The binder covers a patch of the target where helices meet strands and an adjoining loop, a surface that mixes aromatic and aliphatic side chains with a few charged ones. The target is a transglutaminase superfamily protein from Actinomycetes, possibly a single domain of it, and the design is a 69-residue minibinder. All structures and outcomes here come from computation, and none has been measured by experiment.

Target sequence: MNLFRVAVLVLRCRTRSTEELFGQAAATPVARRTPAQPAATSVRRARAVQRLLCGFHNPLRENAVVALALRATGHPADLVVGCEPVPISGGRRLFSWLEVAGRTEGTTLPAPAFYPELWRFPAS

Starting binder: MSESQFVRFVKKELKEFLGVDLDEEEEELIENFSDEKRKKLKKFIKAAKKANGGDAKALIKVFIKFLAN

In silico complex, binder last:
């Protein structure tokens, strides 16, 4: 997916509720194609475009969009949701990340070691 | 647990702990869940109760629809 198509995807997702966005990510199949670039490259691109066009707001939502971009390029991205291990500021918050071919993407932290997994939306 | 007992359990748990109301379509999906899907949903509910927040509320409905497919 070229930068223009990533930008279109990002802008279309900008107006969706969290429920709609995750519903789309959970329902979107992996494109039947060989990825042209490594998963890590596609992740960096989708994150950079999102932060450029929309700013940074919610990592949970950001990684749902990354999952869509990965699947559109042929990467079998699982969208994983975890929870903070201890309450901060009135409750435990949700975080998300990607797992592609057993590798964690979409976070600079070792998310599986820090955030207990609650839900997973597998690539199918 | 019977199908109707399971649906009542889920409705009560989601309403009481997450403030989520199910519509008729969502109830019908849950009513038709296999034993495997029921176990997965119970596990998700237990986890969602720990999370406390609007995002857990949004994601539980997505998961119900995902399991139904």

At the start, the binder's third helix rests on target Leu118 and Trp119, and the following loop touches target Leu94. The fourth helix runs past target Thr18, Glu19 and Phe22 to Phe121 and Pro122. Each variant is made from the baseline, the best design so far, and compared with it.

The binder with L59I is expected to bind the target about as avidly as the baseline. In the fourth helix, binder Leu59 lies against target Phe22, Val81 and Trp119. Isoleucine keeps the first two and trades Trp119 for Leu94, plausibly an even exchange of nonpolar surface. Nearby, binder Asn52 meets target Arg93, while binder Asp55 gains a salt bridge to that arginine and a hydrogen bond to the backbone of target Leu94. These additions bring no net gain, and Leu59 stays.

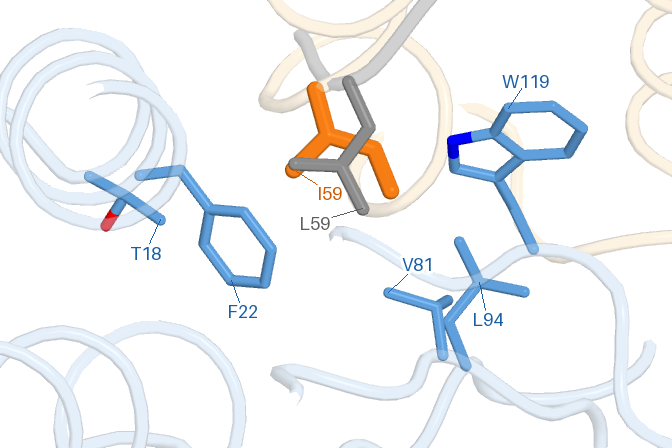
Binder swap L59I near target Phe22, Val81, Leu94 and Trp119, with the old side chain gray, the new one orange and target residues blue. Throughout, dashed lines are the polar contacts of just the one model drawn; the text counts only contacts that most of the models share.

D55L is predicted to weaken binding. Binder Asp55, early in the fourth helix, touches target Leu60 and Leu94, so leucine might look a natural match. Yet the variant cannot be placed reliably on the target. The carboxylate may matter for polar contacts like those just seen, which leucine cannot make. The swap is dropped.

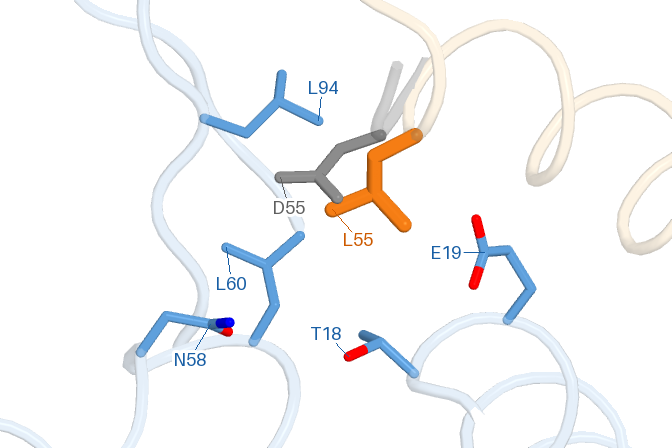
Binder swap D55L near target Thr18, Leu60 and Leu94.

D55F seems, in the model, to hurt binding. An aromatic ring offers the same two target leucines more nonpolar surface, but again no dependable complex emerges. Being greasy is evidently not enough here, and Asp55 remains.

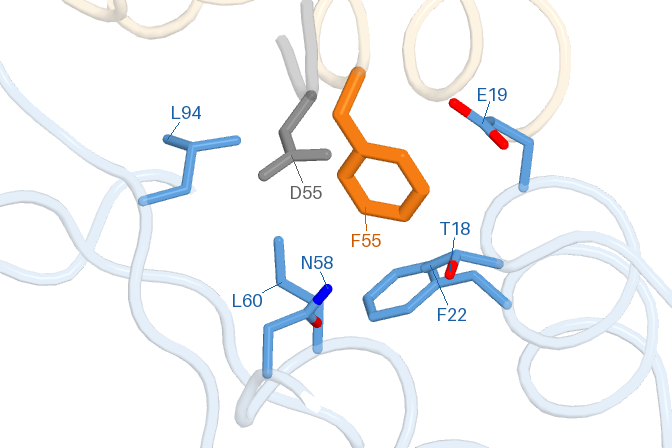
Binder swap D55F near target Phe22, Leu60 and Leu94.

The variant with A51V and K61R is compared next, and its predicted binding is judged better. In the binder's loop, Ala51 touches target Leu94, and the larger valine also reaches target Arg92. In the fourth helix, Lys61 only grazes target Glu19, whereas arginine lies against it, positive beside negative. Binder Lys50 gains a backbone-to-backbone hydrogen bond with target Arg92, though binder Phe66 loses target Ala26. Either swap could be responsible, and both enter the baseline.

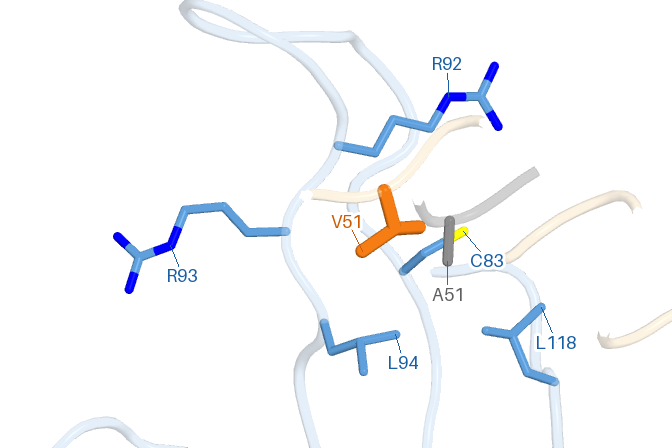
Binder swap A51V near target Arg92, Leu94 and Leu118.

In simulations, the variant with D55F and F66W is predicted to bind less favorably than the baseline. Binder Phe66, near the end of the fourth helix, sits on target Phe121 and Pro122, and the variant has no trustworthy pose to show where tryptophan would go. D55F was unfavorable alone, so this says little about F66W. Neither is kept.

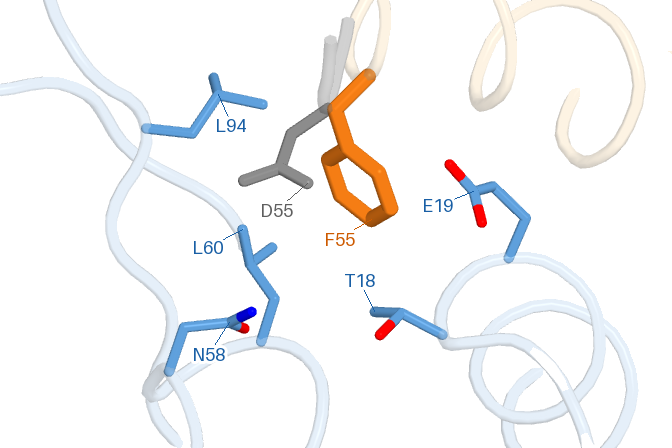
Binder swap D55F near target Thr18, Leu60 and Leu94.

The binder with R61E and F63E is expected to bind far less avidly than the baseline. One glutamate replaces the arginine beside target Glu19, and the other replaces a ring resting on target Trp119. The binder's placement becomes uncertain. Charge repulsion and the cost of burying a carboxylate are both plausible causes, and both swaps are discarded.

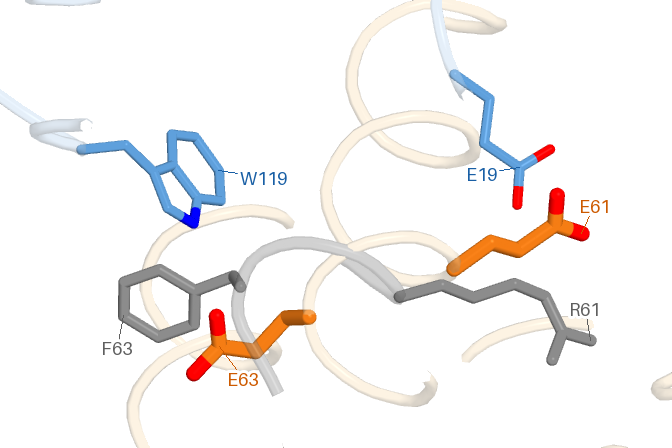
Binder swaps R61E and F63E with target Glu19 and Trp119.

Together, K50R and F63Y leave predicted binding essentially unchanged. At the end of the third helix, binder Arg50 lacks the backbone hydrogen bond that Lys50 makes to target Arg92, and only brushes that residue and target Leu118. Binder Tyr63 leans on target Phe121 instead of Trp119. One aromatic partner may substitute for another, or the two effects may cancel. The baseline stands.

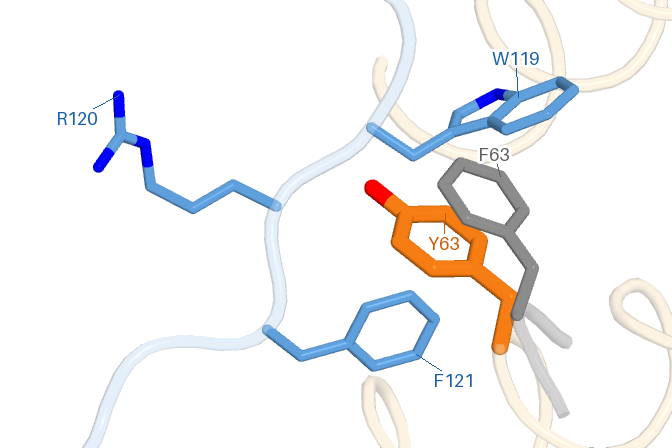
Binder swap F63Y near target Trp119, Arg120 and Phe121.

R61T with V62N seems to hurt modelled binding badly, leaving no credible bound arrangement. In the baseline, binder Val62 nestles among target Glu19, Phe22, Gly23 and Phe121. Asparagine would put a polar amide into this largely nonpolar spot, while threonine at binder position 61 gives up arginine's reach and charge beside target Glu19. Either could explain the loss, and neither is retained.

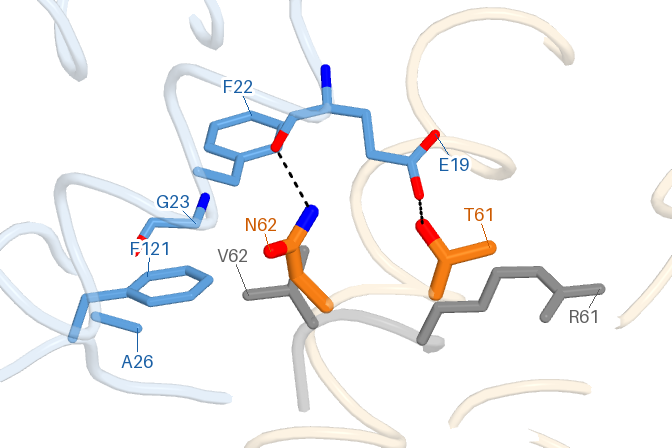
Binder swaps V62N and R61T near target Glu19, Phe22, Gly23 and Phe121.

The variant with V51W and R61Y is set against the baseline, and its predicted binding is judged far worse. With no reliable pose, the cause can only be inferred. Tryptophan may be too bulky where binder Val51 meets target Arg92 and Leu94, and tyrosine offers target Glu19 no positive charge. The pair is set aside.

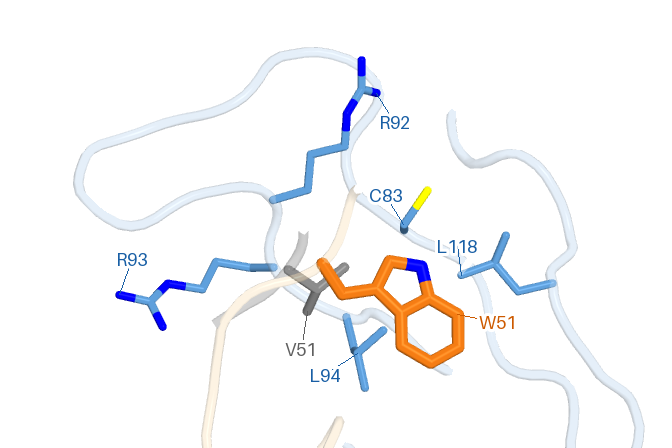
Binder swap V51W near target Cys83, Arg92 and Leu94.

In simulations, the variant with K50E and F66L is predicted to bind less favorably than the baseline, and it finds no convincing position on the target. Glutamate might seem to suit target Arg92, but binder Lys50 bonds to it through the backbone, which needs no particular charge. Leucine removes the binder's ring from target Phe121 and Pro122, perhaps the costlier change. Both swaps are left behind.

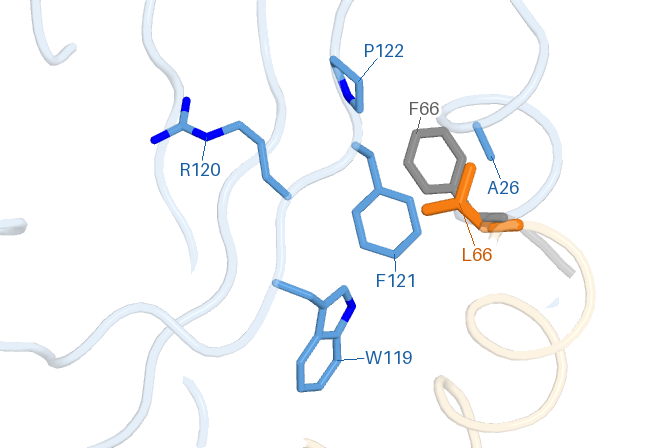
Binder swap F66L near target Ala26, Phe121 and Pro122.

The binder with F63V is expected to bind more avidly than the baseline. Valine at binder position 63 touches target Trp119 just as phenylalanine does, so the contacts do not explain the gain. A compact nonpolar side chain may simply fit more easily against the broad indole ring. This swap is tested alone, so it earns the credit, and it joins the baseline.

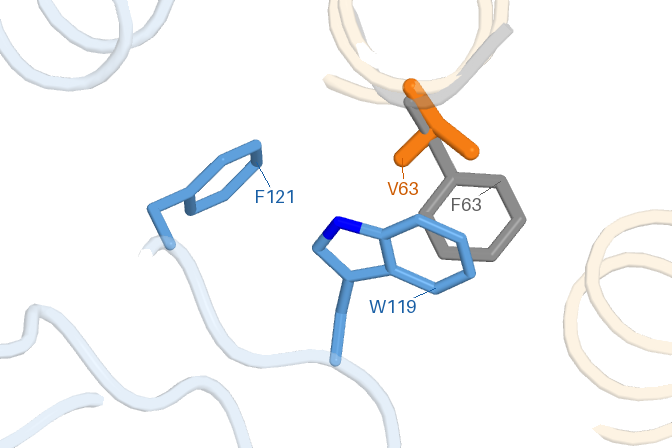
Binder swap F63V with target Trp119 and Phe121.

K40E with R61Q is expected to weaken binding. In the third helix, binder Lys40 lies on target Trp119, which glutamate hardly reaches, and binder Gln61 likewise keeps only a faint contact with target Glu19. Binder Leu59 gains target Phe121, but binder Ala47, Val51 and Ala58 lose their contacts with target Leu118, Arg92 and Thr18, respectively. Long, positive side chains may suit both swapped positions better, and the baseline keeps them.

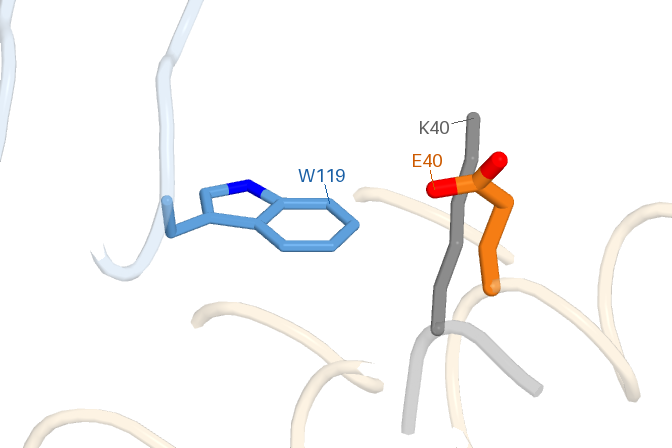
Binder swap K40E beside target Trp119.

K40R with A58M seems to help predicted binding greatly. Binder Arg40 keeps the contact with target Trp119, where its flat, charged end could favor the aromatic ring. In the fourth helix, binder Ala58 touches only target Thr18, while the longer methionine spans Thr18 and Glu19. Binder Leu59 shifts from target Phe22 to Phe121. There are apparent costs too: binder Ala47 and Val51 slip off target Leu118 and Arg92, and binder Lys50 comes close to the like-charged Arg92. The gain cannot be divided between the swaps, and both are carried forward.

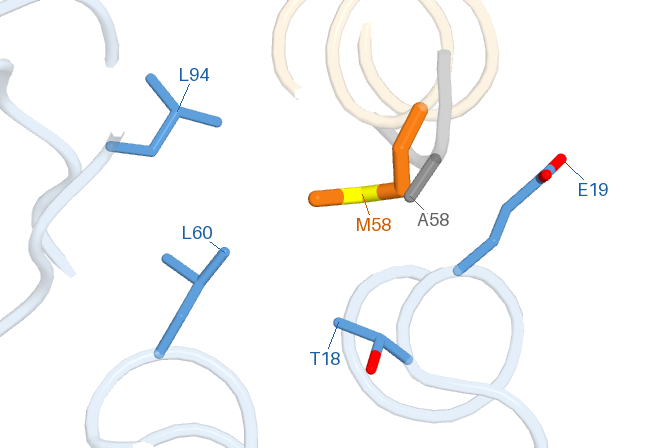
Binder swap A58M near target Thr18, Glu19, Leu60 and Leu94.

The K50G variant is weighed against the baseline, and its predicted binding is judged equivalent. Glycine gives up the side-chain contact with target Arg92, along with the like-charge pairing, yet keeps the backbone hydrogen bond. Binder Lys49 adds a backbone hydrogen bond to the same arginine, while binder Asn52 loses target Gly91. The side chain at position 50 appears dispensable, but with nothing gained, Lys50 stays.

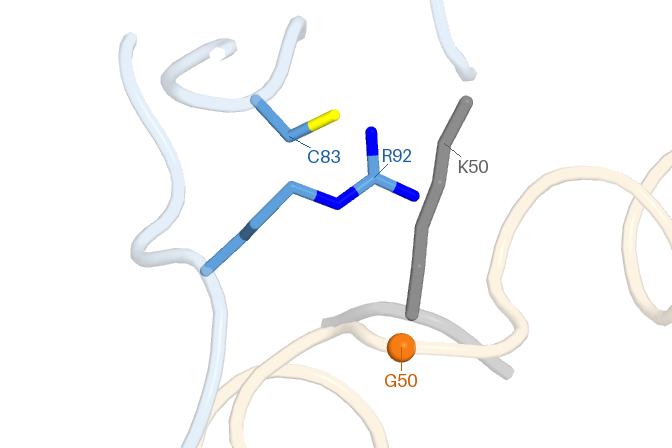
Binder swap K50G with target Cys83 and Arg92.

In simulations, the variant with A47G and K50G is predicted to bind about as favorably as the baseline. Binder Ala47, in the third helix, only skims target Leu118, and glycine there makes a backbone hydrogen bond to target Arg92 instead. The changes seen with K50G recur, and binder Met58 gains target Phe22. The alanine's methyl group probably contributes little. The baseline is unchanged.

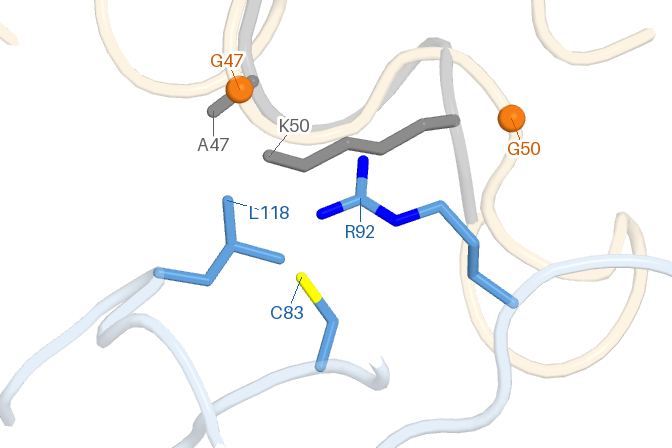
Binder swaps K50G and A47G near target Cys83, Arg92 and Leu118.

The binder with D55M and R61H is expected to bind less avidly than the baseline. In the current baseline, binder Asp55 forms a salt bridge with target Arg93 and a hydrogen bond to the backbone of target Leu94, and binder Arg61 forms a salt bridge with target Glu19. Methionine touches target Leu60 and Leu94 but makes neither polar bond, and histidine scarcely reaches Glu19. Binder Lys50 and Asn52 also lose contacts with target Arg92 and Arg93. Losing both salt bridges is a likely cause, and neither swap is adopted.

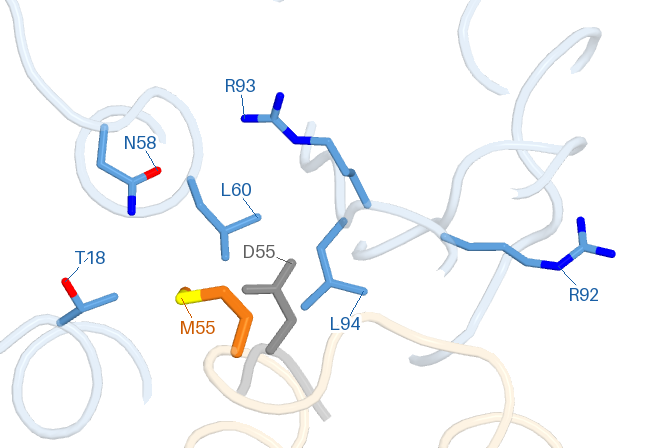
Binder swap D55M near target Leu60, Arg92, Arg93 and Leu94.

The best design overall carries K40R, A51V, A58M, K61R and F63V. It has a confidently modelled interface and is predicted to bind far better than the starting binder.

Final binder: MSESQFVRFVKKELKEFLGVDLDEEEEELIENFSDEKRKRLKKFIKAAKKVNGGDAKMLIRVVIKFLAN

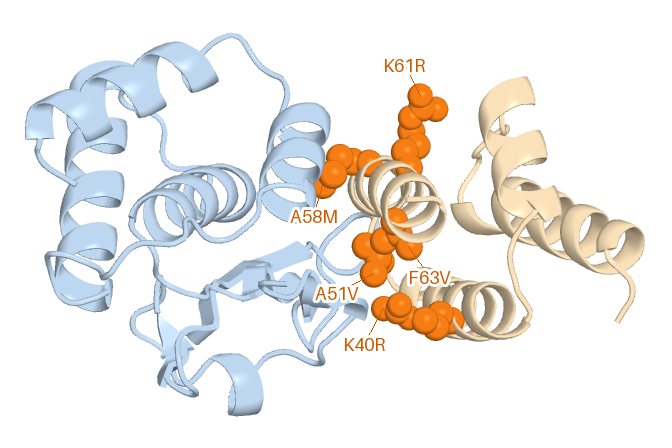
The whole final complex, with the target pale blue, the binder pale orange and side chains that differ from the start shown as orange spheres.

For this target, the predictions favor a nonpolar core flanked by matched charges. Binder Arg40, Phe44, Val63, Phe66 and Leu67 gather around target Trp119, while binder Leu59 and Val62 between them cover target Phe22, Val81, Leu94 and Phe121. Position 59 accepts leucine or isoleucine, and position 63 does better with valine than phenylalanine. At the edges, the predictions favor binder Asp55 facing target Arg93 and binder Arg61 facing target Glu19. The binder's backbone at positions 50 and 52 holds target Arg92, and the side chains at 47 and 50 matter little. Arginine at 40, valine at 51, methionine at 58 and arginine at 61 are favored, though each arrived as half of a pair.

The clearest thing to avoid is a nonpolar replacement for binder Asp55. On evidence from paired swaps only, the predictions also discourage giving up Arg61 or Phe66, placing acids at binder positions 40 or 63, making position 62 polar, and crowding position 51 with a large ring.